Designing a minibinder against a tRNA methyltransferase

The target is tRNA (guanine-N(7)-)-methyltransferase from a Limisphaerales bacterium.

Target sequence: MVNENQKKLVSECSPQTTLHPNSPETSLILELTSITEPIPLNRIFLRPQPVEVDLGCGDGGFLLKYAALHPERNFIGVERLLGRLKKLDRKGRRAGLTNIRGVRIECGYFVRYLLPPSSIHALHIYFPDPWPKKKHKKHRLINETFPTAAARVLVPSGRVYIRTDHGEYFQQILEVFGADRRFVPVETPQELLAVPTDFQLEFESKGLPIHYAAFELRL

Starting binder sequence: MTDEEYKKKVDEIFDGSPDLGAEVITEGYKLIDKAADNEDEELTKELTDRFFKFAEKKREERAKQ

Backbone model:
């Protein structure tokens, strides 16, 4: 016998589940009307599936490819630049993808305040802005406070996947996560390595190295 | 408008301790979009980060109630 709480959760599909994003008129961009409440993840996708987040998704070069390979997962792309997010929307709708939403917001704020606890299966952080000038390093997404924010939103055994071209920032990332006993380094899955970003393709065409890291939340 | 003038206008959105509802978001994005029309991605990113740093500060102040 299904209890009332299970019935209620099943019957309260988000408004997004009644909208089929395969339509050219249906935007993948989630318009925020508040920044004080977590996004109701069960209401913004057609199906209740594991959710992964791409922090700084750009125009969707990685995310569109990866979401197409994983129709059994839902994805949120987070991007500050509206023009890039509009390109993701256009390309995703043209490809008929129904498992992506885009959100225009600052990534740190999104992770700290707009995601429910224990709700995200993976955080993808590819080529985060390195802010190389000393006075600008305070703007870096991955600093000493980030592992706590990530640990709050990740499910048990959830993962953080990182790629960067910036060696000094990569050392900071290793130090930040290495100091946090909740996270252990893991191998980046081969299926994920096979999906490059557009930036990565351009950078590698010049013979320049890409640094990879992956961390798993362990209680 | 100079970079510093944009930054000052972002700060002014939070004068008087406004609610963090749709109006604050709309005003913040209007200002950031104005900078984006100049195709200055670095400034646009910095203004976005500045806006949400202030929003975070305001949110933390309200949590002390």

Every structure here is computed rather than measured, as is every verdict on whether a change helps, harms or maintains binding.

Trial 1. A22S and V24T go into the binder's second helix, and the predicted effect is strongly negative. Ala22 only grazes the target's Thr33, whereas Ser22 forms a hydrogen bond with it, backbone to backbone, without using the new hydroxyl. Position 24 has no lasting contact with the target as either residue. Farther off, the binder's Phe52 loses touch with the target's Ile35. Serine and threonine are both less suited to a helix than alanine, so a less stable helix is one possible cause, but the two changes cannot be separated. The starting design remains the parent.

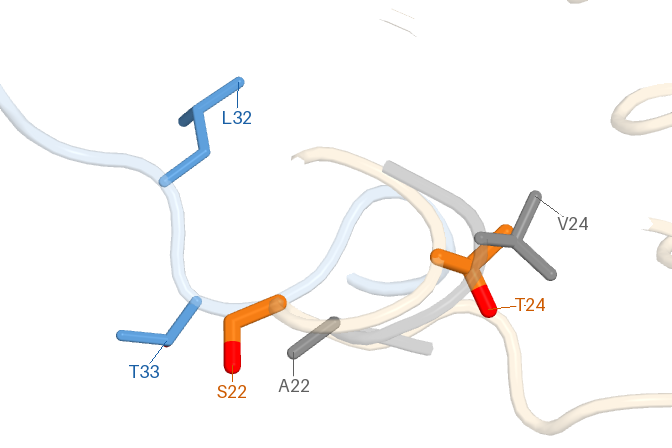
A22S and V24T near the target's Leu32 and Thr33, with old side chains in gray, new ones in orange and target residues in blue. Here and below, any dashes link polar atoms that lie close in one sampled model; the text goes by what most predictions agree on, which may be fewer bonds.

Trial 2. With L20F in a binder loop and F52M in the third helix, the design underperforms by a wide margin in silico. Leu20 rests against the target's Thr36, while Phe20 meets Ile35 instead. Met52 keeps the phenylalanine's contacts with the target's Ile105, Glu106 and Tyr109 but gives up Ile35. The binder also settles into a different position, and its Lys45 moves from the target's Arg80 toward Glu106 and His139. A flexible methionine may fill this largely hydrophobic patch less well than a flat ring, though the extra bulk at position 20 could equally be responsible.

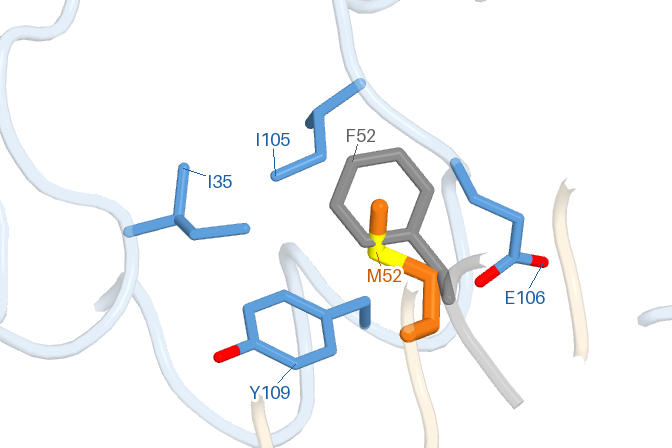
F52M with the target's Ile35, Ile105, Glu106 and Tyr109.

Trial 3. R59Q, late in the third helix, outperforms the parent in silico. Arg59 hydrogen bonds to the backbone of the target's Ile35 and Thr36 and lies against Thr36 and Tyr113. Gln59 keeps all of this and adds both a hydrogen bond and close contact with Tyr109. Its neutral amide can donate and accept hydrogen bonds, which seems to suit a site made of exposed backbone and tyrosines. Nearby, the binder's Arg62 now touches Thr36 and forms a salt bridge with Glu37. Leu20 trades its Thr36 contact for a backbone hydrogen bond with Ser34, and Phe52 lets go of Ile35. This design becomes the parent.

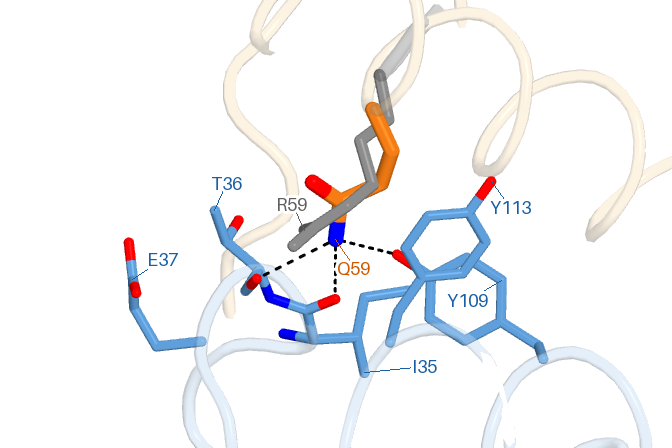
R59Q among the target's Ile35, Thr36, Glu37, Tyr109 and Tyr113.

Trial 4. K45R and F52V, both in the third helix, have a negative predicted effect. In the parent, Lys45 forms a salt bridge with the target's Asp129 and lies against Trp131 and the similarly charged Arg80. Arg45 here keeps Trp131 and hydrogen bonds to His139, but leaves both Asp129 and Arg80. Val52 still touches the target's Glu106 and Tyr109 yet no longer reaches Ile105. Either the missing salt bridge or the thinner hydrophobic contact could account for the result.

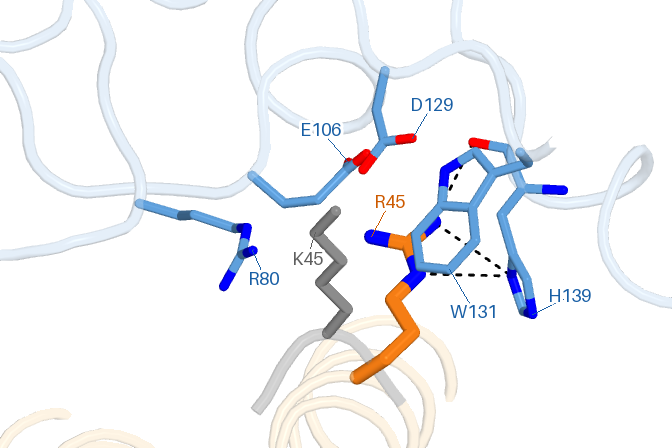
K45R with the target's Arg80, Glu106, Asp129, Trp131 and His139.

Trial 5. The pair L20V and K45D underperforms in silico. Val20 still touches the target's Ile35, but the backbone hydrogen bonds that Leu20 makes with Ser34 and Ile35 are gone. Reversing the charge at binder position 45 swaps its partner: Asp45 pairs with the target's Arg80 instead of Asp129, while staying against Trp131. Turning a likely repulsion into a salt bridge looks attractive, but here it comes with losing another bridge and loosening the loop, and the combination does not pay.

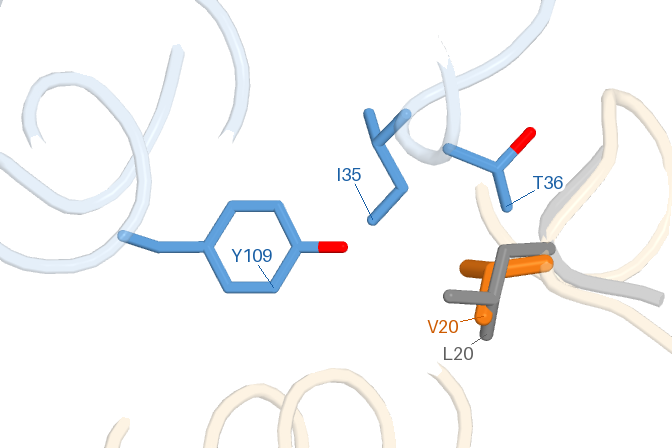
L20V beside the target's Ile35, Thr36 and Tyr109.

Trial 6. For K53Q alone, the predicted effect is negative. Neither lysine nor glutamine at this third-helix position holds a contact with the target, and the only difference elsewhere is that the binder's Leu20 regains the target's Thr36. The contacts do not explain the loss.

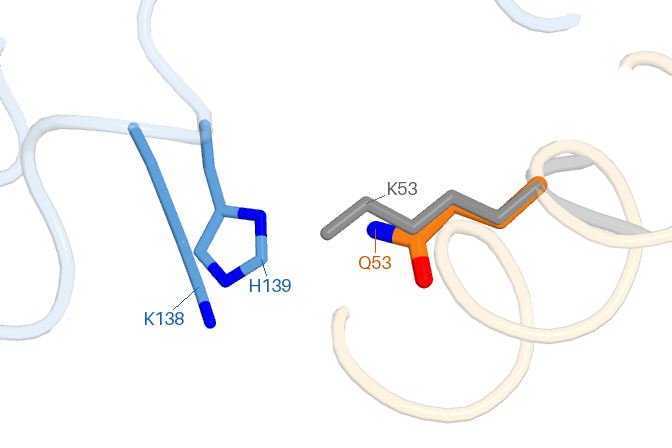
K53Q with the target's Lys138 and His139.

Trial 7. K34E in the second helix is combined with K45R, and the design outperforms the parent in silico. Binder position 34 stays clear of the target as lysine or glutamate. Arg45 this time keeps the salt bridge with Asp129 and the contact with Trp131, and remains near Arg80. The binder's Asp49 stops packing against the target's His139. Arginine's broad, flat charged group is well suited to a carboxylate and an aromatic ring, while Glu34 could act through overall charge or helix stability, so neither can claim the credit. The result does suggest that F52V was the liability in trial 4. Both changes join Gln59 in the new parent.

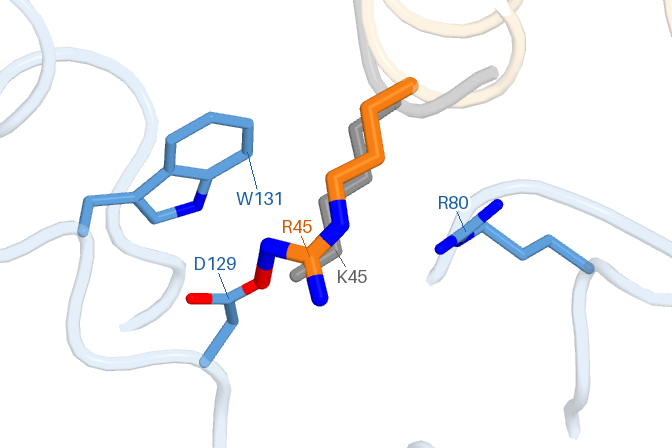
K45R with the target's Arg80, Asp129 and Trp131.

Trial 8. E41D, together with the reversal R45K, gives a negative predicted effect. Lys45 has the same target neighbors as the arginine: Asp129, Trp131 and Arg80. Binder position 41, early in the third helix, makes no persistent target contact in this parent or in the variant, and the binder's Asp49 returns to packing against His139. These contacts offer no clear reason for the drop, which could come from either change.

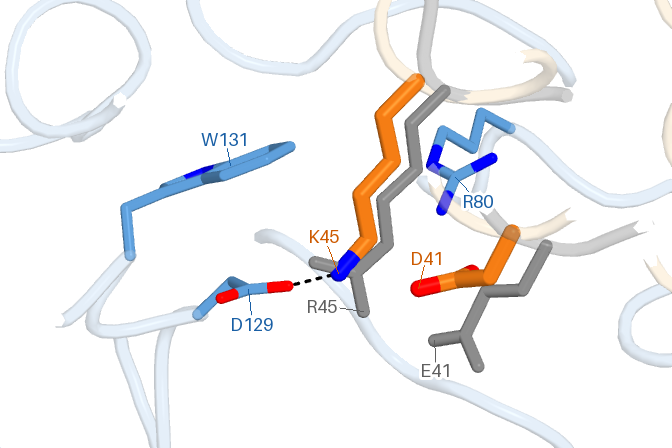
R45K and E41D, shown with the target's Arg80, Asp129 and Trp131.

Trial 9. F51E and E60R, both in the third helix, underperform severely in silico. Phe51 only brushes the target's Ile35, while Glu51 gains a salt bridge with Arg80. Arg60 loses the faint contact that Glu60 has with Tyr113. The binder's Tyr29 and Ile32 now meet Arg80 too, but Leu20 loses its backbone hydrogen bond with Ile35, and Ile25 parts from Ser34. A phenylalanine with so little target contact may be supporting the binder's own core, where a charge would be disruptive, although E60R may share the blame.

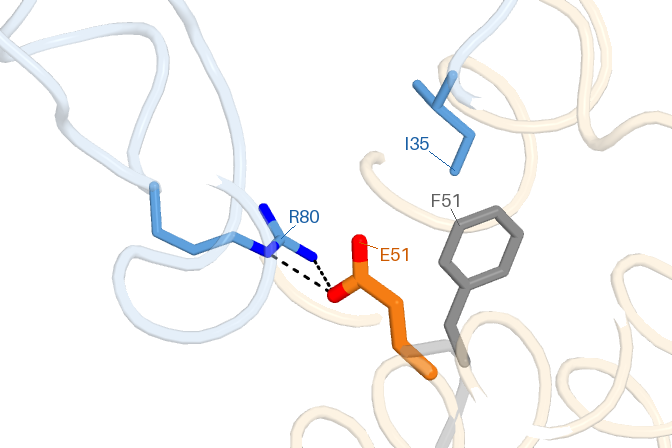
F51E with the target's Ile35 and Arg80.

Trial 10. The single change D33S, in the second helix, has a large negative predicted effect. Asp33 forms a salt bridge with Arg104, on a strand of the target. Ser33 still hydrogen bonds to that arginine but has no charge to offer it. With little else altered, the likely lesson is that a neutral hydrogen bond is a poor substitute for this charge pair.

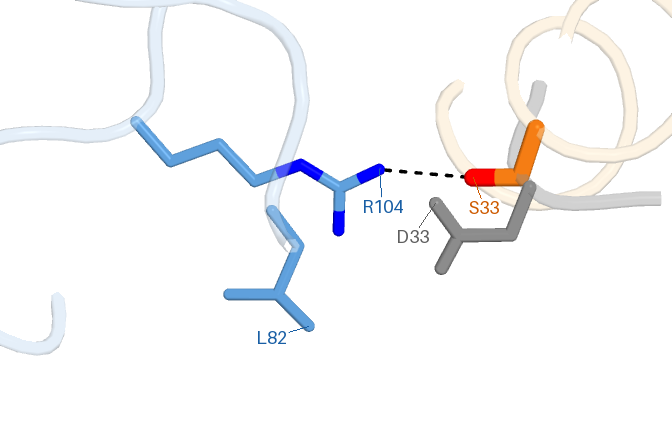
D33S with the target's Leu82 and Arg104.

Trial 11. Carrying I25L and Q59L, the design heavily underperforms the parent in silico. In the second helix, Ile25 lies along the target's Thr33, Ser34 and Ile35, whereas Leu25 keeps only Ile35 and picks up Leu32. Leu59 still touches Thr36 and Tyr113, but cannot make glutamine's hydrogen bonds to Tyr109 or to the backbone of Ile35 and Thr36. The binder's Ala55 also loses Tyr109, and Arg62 loses Thr36 and Glu37. Leaving those polar groups without a partner is plausibly costly, though the altered fit at position 25 may matter as well.

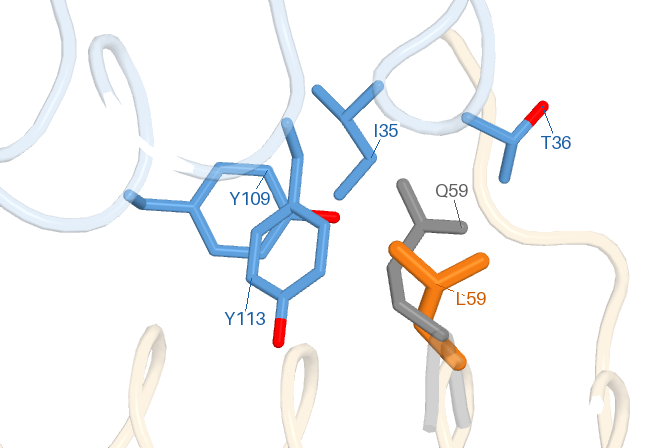
Q59L among the target's Ile35, Thr36, Tyr109 and Tyr113.

Trial 12. T44A, in the third helix, underperforms in silico. Thr44 makes only glancing contact with the target's Arg80 and Leu81, and the smaller alanine makes none that lasts. Even this light touch at the edge of the interface may be worth something.

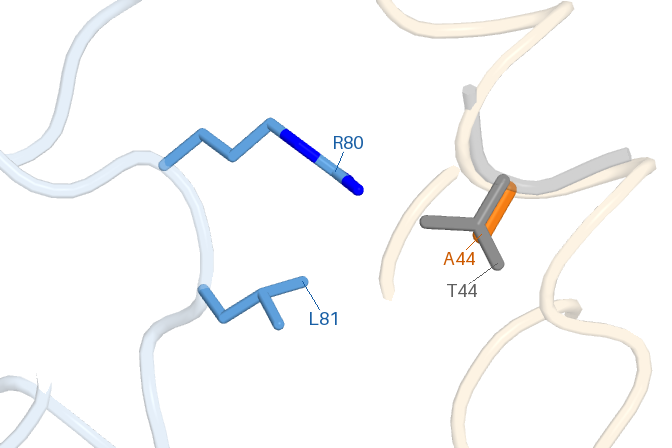
T44A near the target's Arg80 and Leu81.

Trial 13. When E41D is paired with R50L, the predicted effect is sharply negative. Neither third-helix position engages the target before or after, and the one new contact is between the binder's Ile25 and the target's Leu32. The interface does not explain so large a drop. Replacing arginine with leucine might remove stabilizing charge pairs within the binder, but that is conjecture.

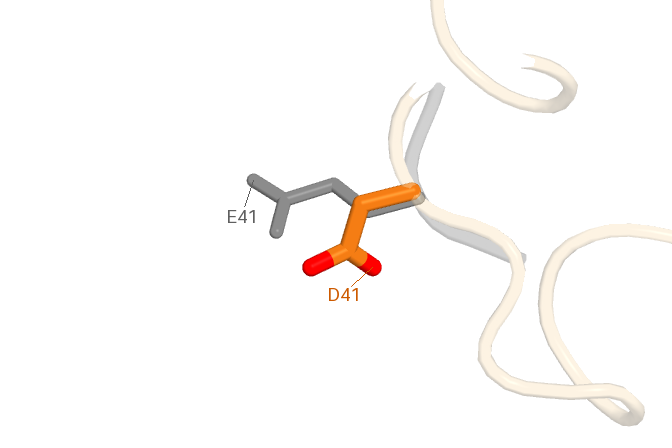
E41D, with no target residue close enough to be drawn.

Trial 14. A55L, in the third helix, underperforms greatly in silico. Ala55 sits against the target's Tyr109, and Leu55 reaches Ile35 as well. However, the binder's Leu20 and Ala22 lose their backbone hydrogen bonds with Ile35 and Thr33, and Ile25 loses Ser34, while Leu20 picks up Thr36. The larger side chain appears to act as a wedge, gaining a hydrophobic contact while prying the binder's backbone away from the target loop.

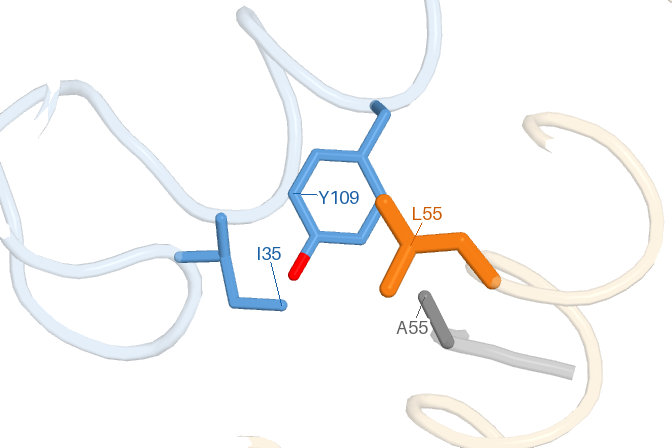
A55L with the target's Ile35 and Tyr109.

Trial 15. E41D by itself has a negative predicted effect. Position 41 again stays off the target, and the binder's Asp49 packs against His139. Aspartate generally favors helices less than glutamate, which may be the cause. Since this change is harmful alone, trial 8 cannot show that arginine beats lysine at position 45, and the steeper fall in trial 13 suggests an added cost from R50L.

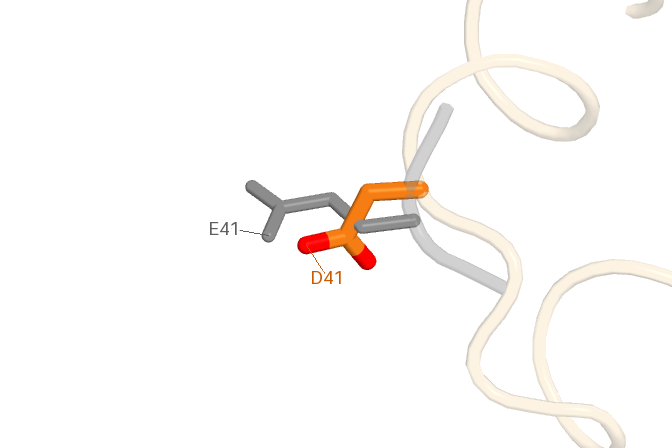
E41D on the binder, with no target residue near enough to show.

Trial 16. For D33L, the predicted effect is strongly negative. Leucine cannot form the salt bridge that Asp33 makes with the target's Arg104, and the variant cannot be placed on the target with confidence, so its contacts are unknown. With serine also faring poorly here, the negative charge seems to be an important anchor.

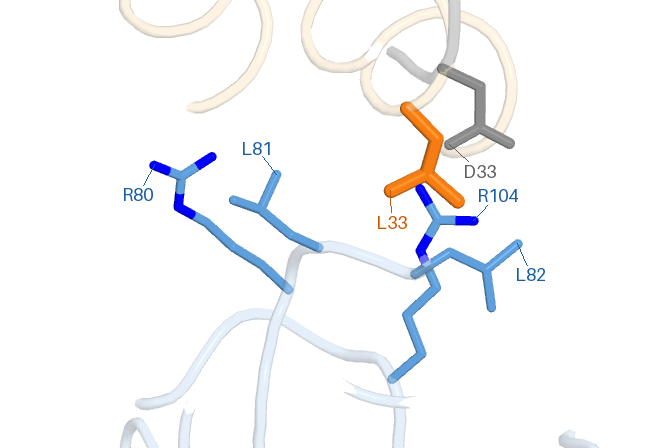
D33L laid onto the parent's pose, with the target's Arg80, Leu81, Leu82 and Arg104.

Trial 17. I25L with Q59N underperforms by a large margin in silico. Leu25 again exchanges the target's Thr33 and Ser34 for Leu32. Asn59, one carbon shorter than glutamine, keeps the hydrogen bonds to Tyr109 and the Ile35 backbone, but loses the one to Thr36 and no longer packs against Tyr109. The binder's Glu60 gains a hydrogen bond with Tyr113, while Thr48 loses Glu106. The shorter reach may hurt, but I25L is shared with trial 11 and could be driving both losses.

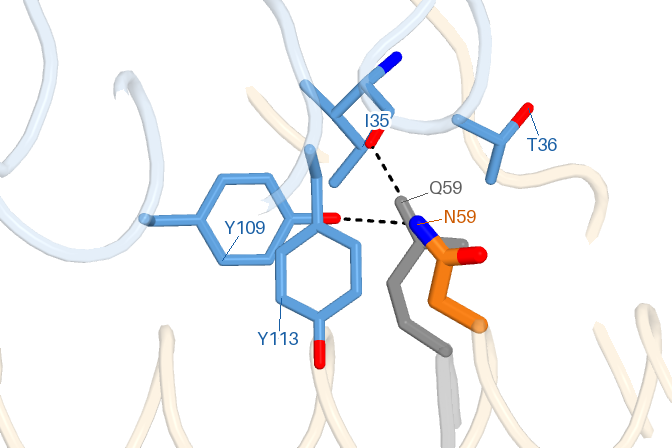
Q59N among the target's Ile35, Thr36, Tyr109 and Tyr113.

The best design overall is the one from trial 7, carrying K34E, K45R and R59Q. It far outperforms the starting design in silico, and its interface is predicted with confidence.

Final binder sequence: MTDEEYKKKVDEIFDGSPDLGAEVITEGYKLIDEAADNEDEELTRELTDRFFKFAEKKQEERAKQ

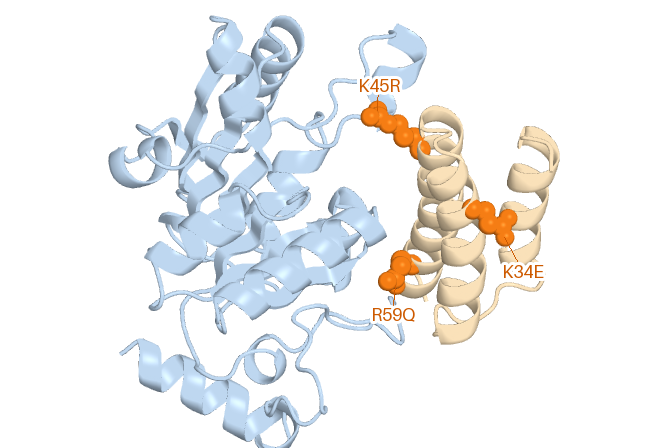
The whole final complex, with the target in pale blue, the binder in pale orange and side chains that differ from the start as orange spheres.

Against this target, the predictions favor a binder that fits closely along the loop from Thr33 to Glu37. The binder's Leu20 and Ala22 hydrogen bond to it through their backbones, Ile25 lies against it, and Arg62 pairs with Glu37. Glutamine is the preferred residue at binder position 59, where it links that loop's backbone to the target's Tyr109. Position 55 is best kept small. Phe52 supplies a large aromatic surface for the target's Ile105, Glu106 and Tyr109, and both designs that replaced it lost ground, though each carried a second change.

The predictions also favor matched charges. The clearest case is an acidic side chain at binder position 33 for the target's Arg104, which the binder's Tyr29 also holds. The best design places a long, positive side chain at position 45 against the target's Asp129 and Trp131, Glu56 against Arg112, and Asp49 within hydrogen-bonding reach of His139.

The changes to avoid are removing the charge at position 33, adding bulk at 55, and chasing a new contact at the expense of the backbone hydrogen bonds along the target loop. Binder residues with little or no target contact deserve care too, since single changes at Glu41, Thr44 and Lys53 all lower predicted binding.